# Designing a nanobody against a bacterial solute-binding protein

The target is a bacterial protein annotated as containing a solute-binding protein family 5 domain.

Target sequence: MINSHFQAVEKTINDDPLVITFDLERIYTSQIRAYIKGKINFADGTSLALFQHVQIAENGLDITDYRYHYMNADGQMIFRYDNAPHHREIETFPHHKHLQTGLQCAIMPTVKDILREIDLIIMEALI

Starting nanobody: QVQLVETGGGLVQTGGSLRLSCKASGRTSRIFGYGWFRQAPGKERDFVAKIFRRYDETTYADSVKGRFTISRDNASNMVYLLMNNLKPEDTAVYYCAAVALPRRSRREADLYLYWGQGTQVTVSS

The site combines a helical stretch from Lys112 to Leu126, the adjoining Ile127, a segment from Asp15 to Thr21, and loop residues Ala43 and Asp44. Numbering is sequential along each chain, not an antibody scheme.

All structures and binding effects here come from calculation, not experiment. Each candidate changes the parent, the best nanobody so far. The first parent has no reliably predicted pose.

## E57D + P102I

Predicted affinity is higher, and this candidate becomes the parent. A pose emerges in which Asp57, in CDR2, forms a salt bridge with target Arg116 and rests against Leu120. Ile102, in CDR3, makes no lasting contact. The shorter acid plausibly suits the arginine, but either change could be responsible.

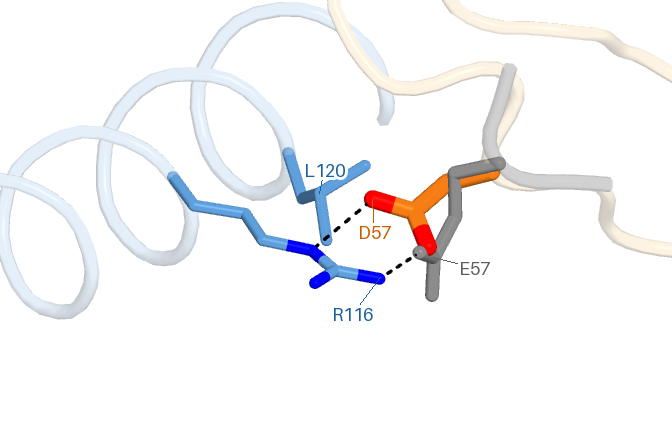
E57D beside target Arg116 and Leu120, with the old side chain gray, the new orange and target residues blue. Each close-up shows one of several predicted models, with close polar atoms joined by dashes; some don't hold up in repeat predictions, and the text doesn't count them.

## Y55F + D57S

The calculation disfavors this pair, and no dependable pose remains. The parent's Tyr55, in CDR2, lies against target Lys112 and Arg116. Phenylalanine lacks its hydroxyl, while serine lacks the charge behind Asp57's salt bridge; either loss could matter.

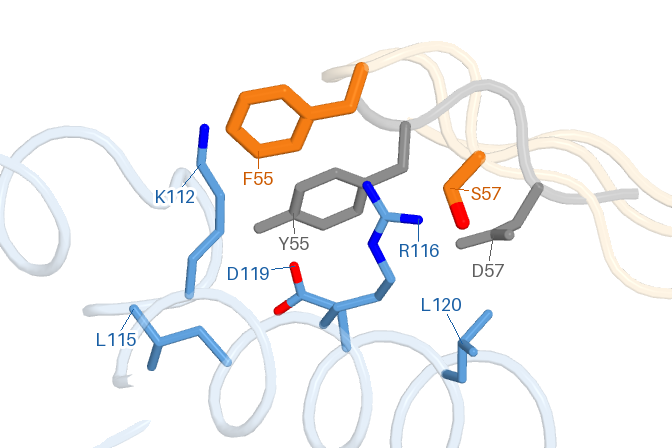
Y55F + D57S near target Lys112, Arg116 and Leu120.

## F32W

Predicted affinity is lower. Phe32, in CDR1, touches target Leu18, but with tryptophan the nanobody cannot be placed confidently. The larger ring may not fit this parent, which stays.

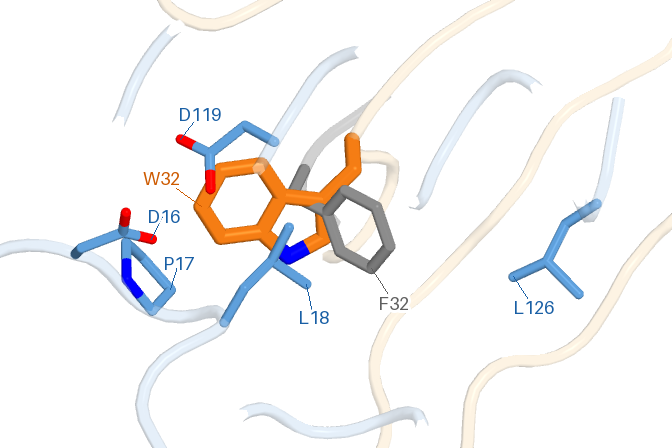
F32W near target Pro17, Leu18 and Asp119.

## L101V

This change is strongly favored by the calculation and carried forward. Leu101, in CDR3, meets target Leu18, Ile20 and Ala43; valine meets Pro17 and Leu18. The nanobody's Phe32 also gains target Met123 and Leu126, suggesting that the shorter side chain lets CDR1 settle against the helix.

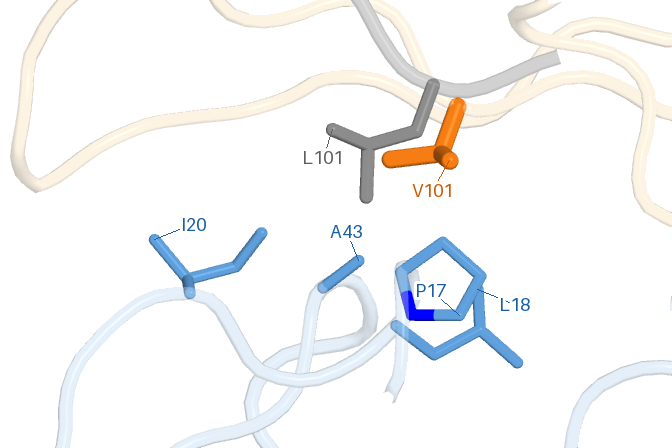
L101V among target Pro17, Leu18, Ile20 and Ala43.

## G33T + G35A

Predicted affinity falls sharply, so both CDR1 glycines stay. Thr33 presses on target Met123, which glycine only grazes, while position 35 still just brushes Ile127. The nanobody's Val99 gains Met123, but its Phe32, Phe37 and Lys50 lose target Leu126, Ile127 and Met123, respectively. Added bulk may push the surfaces apart.

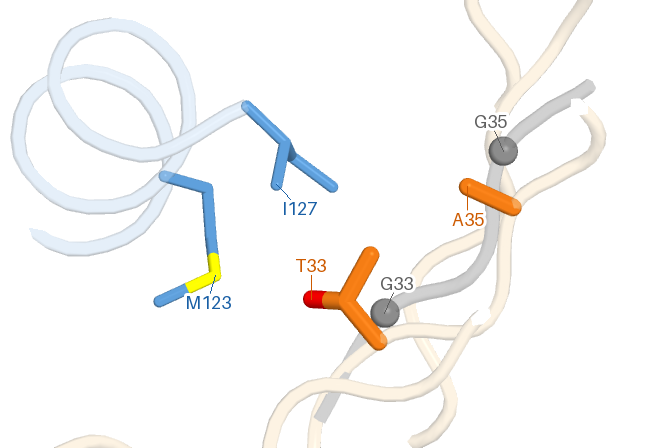
G33T + G35A beside target Met123 and Ile127.

## R54H + Y112E

The calculation favors this candidate, making it the parent. Arg54, in CDR2, hydrogen-bonds to target Asp15's backbone and lies against Asp15 and Asp16; histidine rests on Pro17 instead. The nanobody's Tyr55 gains a hydrogen bond to target Asp16, its Phe32 reaches Pro17 and its Val99 reaches Met123, although Val101 leaves Leu18.

CDR3 position 112 has no stable contact either way. A better-seated CDR2 is a plausible explanation, but neither change is isolated.

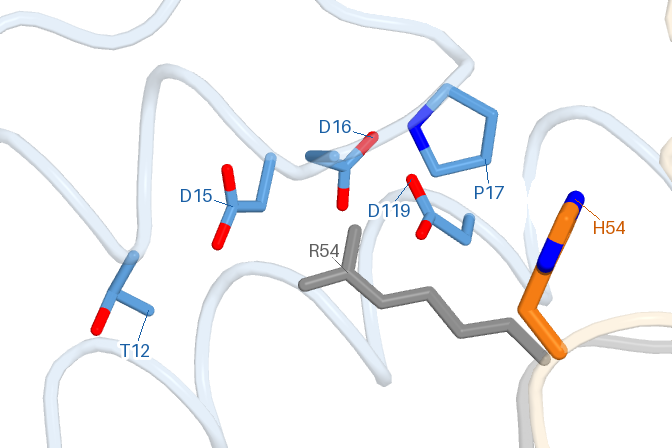
R54H near target Asp15, Asp16 and Pro17.

## V99A

Predicted affinity is essentially unchanged, and the parent stays. Val99, in CDR3, touches target Met123, Leu126 and Ile127, whereas alanine keeps only Ile127. The lost contacts apparently contribute little.

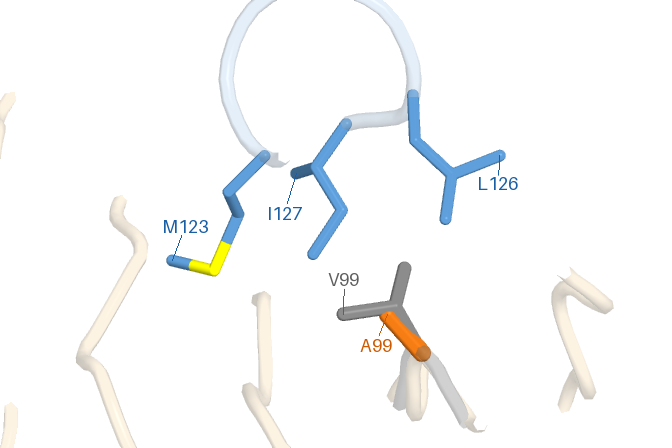
V99A beside target Met123, Leu126 and Ile127.

## I51T + F52Y

The calculation is indifferent to this CDR2 pair, which is not kept. Position 51 skims target Met123 either way. Tyr52 retains phenylalanine's contacts with target Leu120 and Met123 but gives up Asp119. The nanobody's Phe32 and Tyr55 gain packing, while Tyr55's hydrogen bond to target Asp16 and some other contacts disappear. These shifts may cancel.

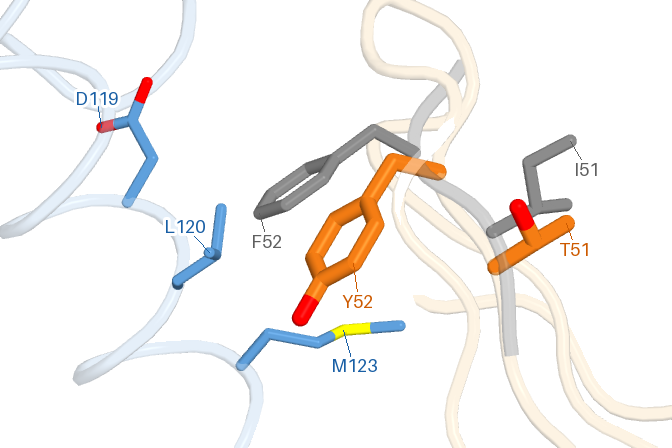
I51T + F52Y near target Asp119, Leu120 and Met123.

## D56G

Predicted affinity holds level, leaving the parent in place. Neither residue at this CDR2 position engages the target consistently, which may explain the tolerance. Neighboring Tyr55 trades a hydrogen bond to target Asp119 for packing against Lys112.

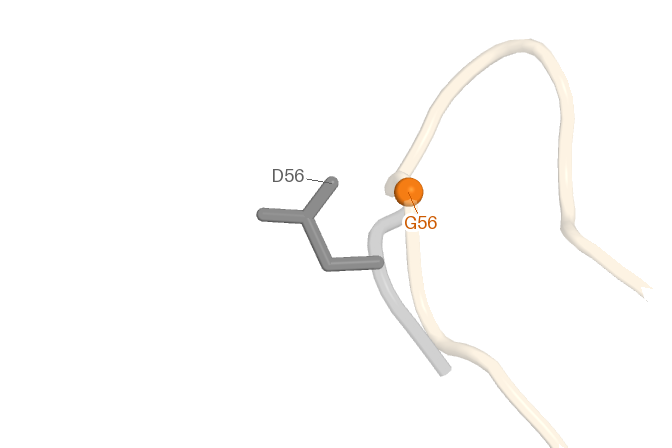
D56G, with no target residue close enough to draw.

## F32W + I51R + F52S

This combination is favored by the calculation and becomes the parent. Phe32 touches target Pro17, Leu18 and Met123; tryptophan spans Leu18, Asp119, Ile122, Met123 and Leu126 and hydrogen-bonds to Asp119, presumably through its ring NH. Ser52 withdraws from the target surface that Phe52 covers, only grazing Asp119 and Met123, and Arg51 makes no lasting contact. The nanobody's Tyr55 loses its bond to Asp119 but gains packing on target Asp16 and Lys112.

Why does F32W fare differently now? Shrinking position 52 may make room for it, although the parent has also changed elsewhere.

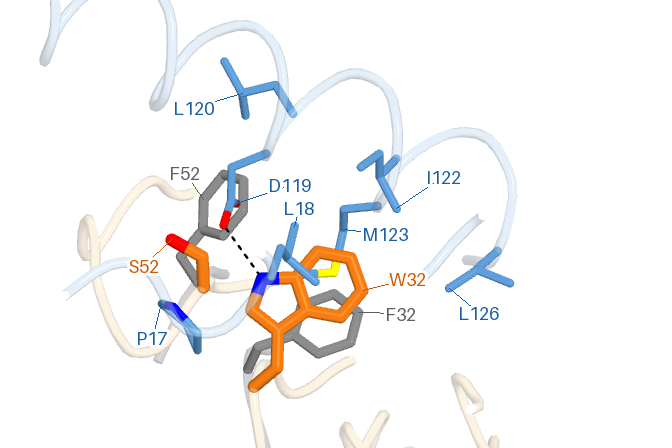
F32W and F52S near target Leu18, Asp119, Ile122, Met123 and Leu126.

## S52F + H54R

Predicted affinity is lower with these reversions, which are dropped. Phe52 again covers target Asp119, Leu120 and Met123, and Arg54 bonds to Asp15's backbone. However, the nanobody's Trp32 loses its packing and hydrogen bond with target Asp119, and Tyr55 loses its bond to Asp16. This fits competition between the rings at 32 and 52, though H54R may contribute.

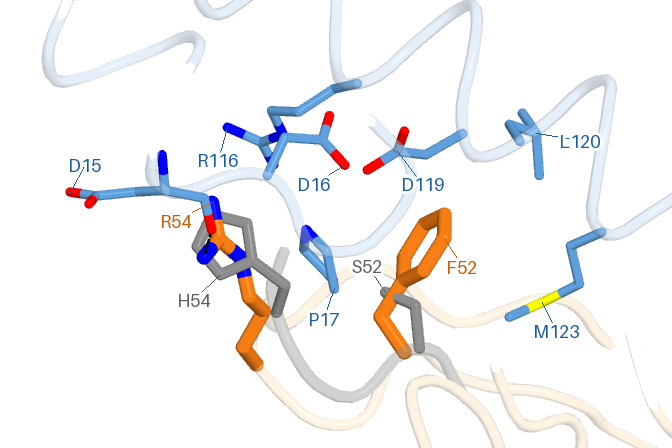
S52F + H54R near target Asp15, Asp16, Asp119 and Met123.

## Y55R

The calculation strongly disfavors arginine and finds no reliable pose, so tyrosine stays. Tyr55 hydrogen-bonds to target Asp16 and nestles against Asp16, Lys112, Leu115, Arg116 and Asp119. Arginine probably cannot replace that flat ring, and it brings positive charge near the target's Lys112 and Arg116.

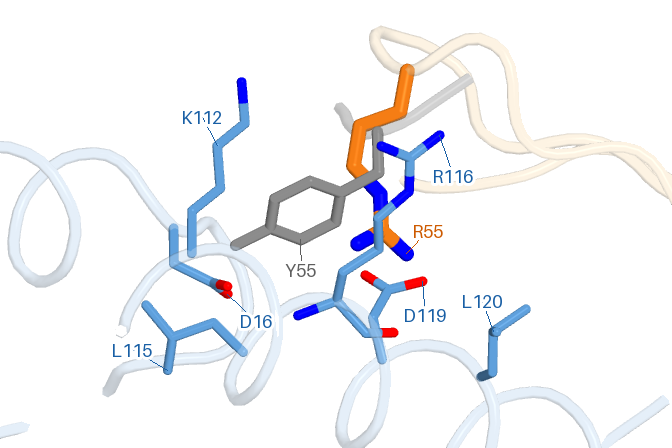
Y55R laid onto the parent's pose, near target Asp16, Lys112, Leu115 and Arg116.

## G33S + E108D

Predicted affinity is much lower, and the parent stands. Ser33 packs against target Met123, where glycine makes only glancing contact; CDR3 position 108 skims Ile20 with either acid. No loss of contacts explains the drop, although crowding at 33 is again possible.

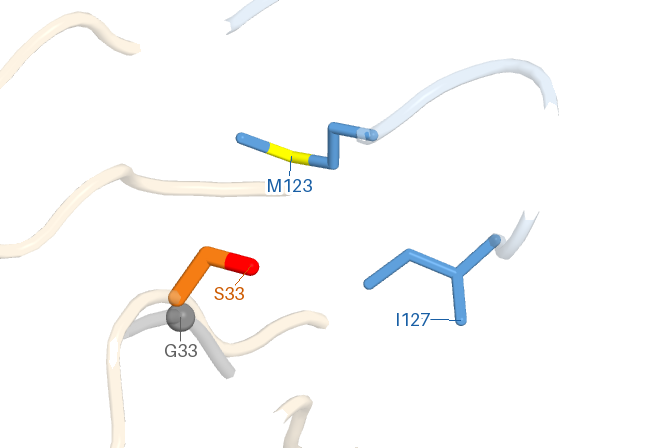
G33S near target Met123 and Ile127.

## G33D + A109P

This pair is heavily disfavored by the calculation and discarded. Asp33 only brushes target Met123, while Pro109, in CDR3, loses alanine's contact with Ile20. The pose shifts: despite some new packing, the nanobody's Trp32 leaves target Leu126, and its Lys50 loses both Ile127 and a salt bridge to Glu124. A charge beside methionine or a stiffened CDR3 could be responsible.

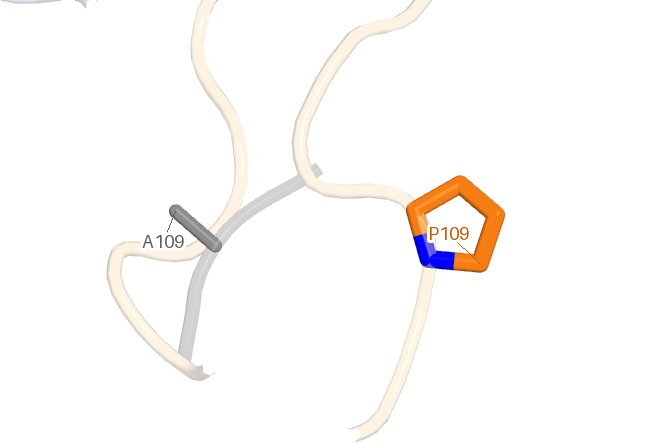
A109P, with the old nanobody laid onto the new pose and no target residue close enough to draw.

## Y55Q + L111N

Predicted affinity drops steeply and the pose becomes uncertain, so neither change is kept. Glutamine can hydrogen-bond but lacks Tyr55's ring. Asparagine replaces Leu111, in CDR3, which lies against target Ala43, Asp44 and Leu126. Both changes probably sacrifice useful nonpolar surface.

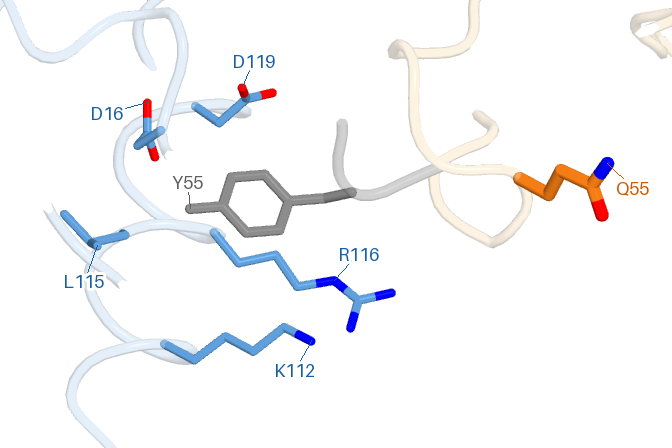
Y55Q laid onto the parent's pose, near target Asp16, Lys112, Leu115 and Arg116.

## Y34I + S52R

The calculation strongly disfavors this candidate, giving no trustworthy pose, and the parent remains. Tyr34, in CDR1, only grazes target Ile127, as Ser52 does Asp119 and Met123, so lost contacts explain little. Arginine might crowd the nanobody's Trp32, or isoleucine might disturb CDR1.

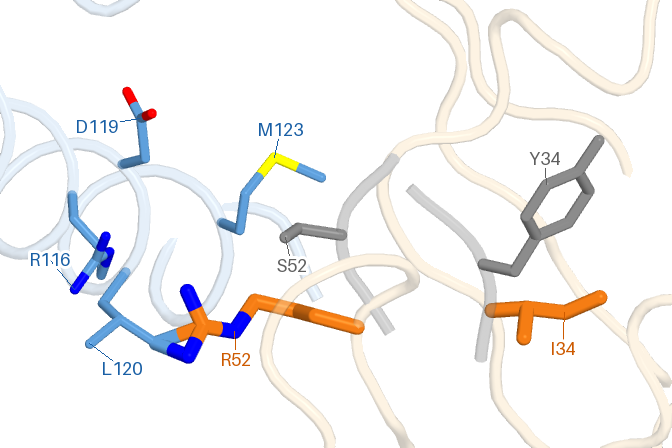
Y34I + S52R near target Arg116, Asp119, Leu120 and Met123.

## The final design

The best design carries F32W + I51R + F52S + R54H + E57D + L101V + P102I + Y112E. It has a confidently modelled interface and much higher predicted affinity than the start.

Final nanobody: QVQLVETGGGLVQTGGSLRLSCKASGRTSRIWGYGWFRQAPGKERDFVAKRSRHYDDTTYADSVKGRFTISRDNASNMVYLLMNNLKPEDTAVYYCAAVAVIRRSRREADLELYWGQGTQVTVSS

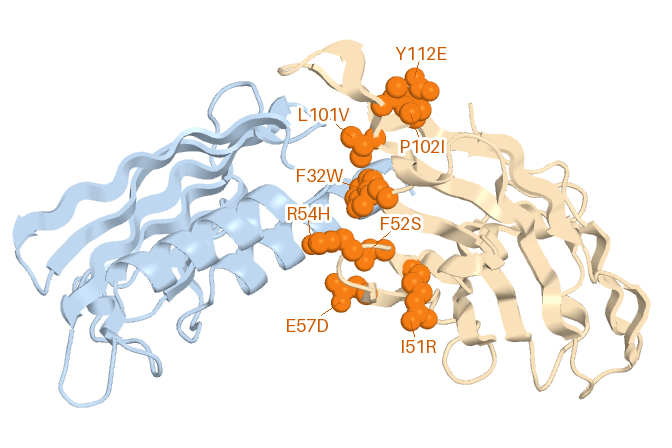
The final complex, with the target pale blue, the nanobody pale orange and side chains that differ from the start as orange spheres.

## What this target wants

The predictions favor aromatic anchors on the target's helix. Nanobody Trp32, accompanied by a small Ser52, covers the hydrophobic patch around target Met123 and bonds to Asp119. Nanobody Tyr55 lies along the helix and bonds to target Asp16. Around these anchors, the favored design has compact residues at 54 and 101, and opposite charges pairing nanobody Asp57 with target Arg116 and nanobody Lys50 with target Glu124.

Nonpolar side chains complete the modelled interface: nanobody Phe37, Val99 and Leu113 meet target Ile127, Leu111 meets Leu126, and Ala109 meets Ile20. Nanobody Arg103 bonds to the backbone of target Val19 and Ile20, though it is never varied.

Nanobody positions 56 and 99 tolerate smaller residues. The predictions argue against replacing Tyr55, placing a bulky residue at 52 alongside Trp32, or adding a side chain at Gly33, although the last two lessons rest on combined changes.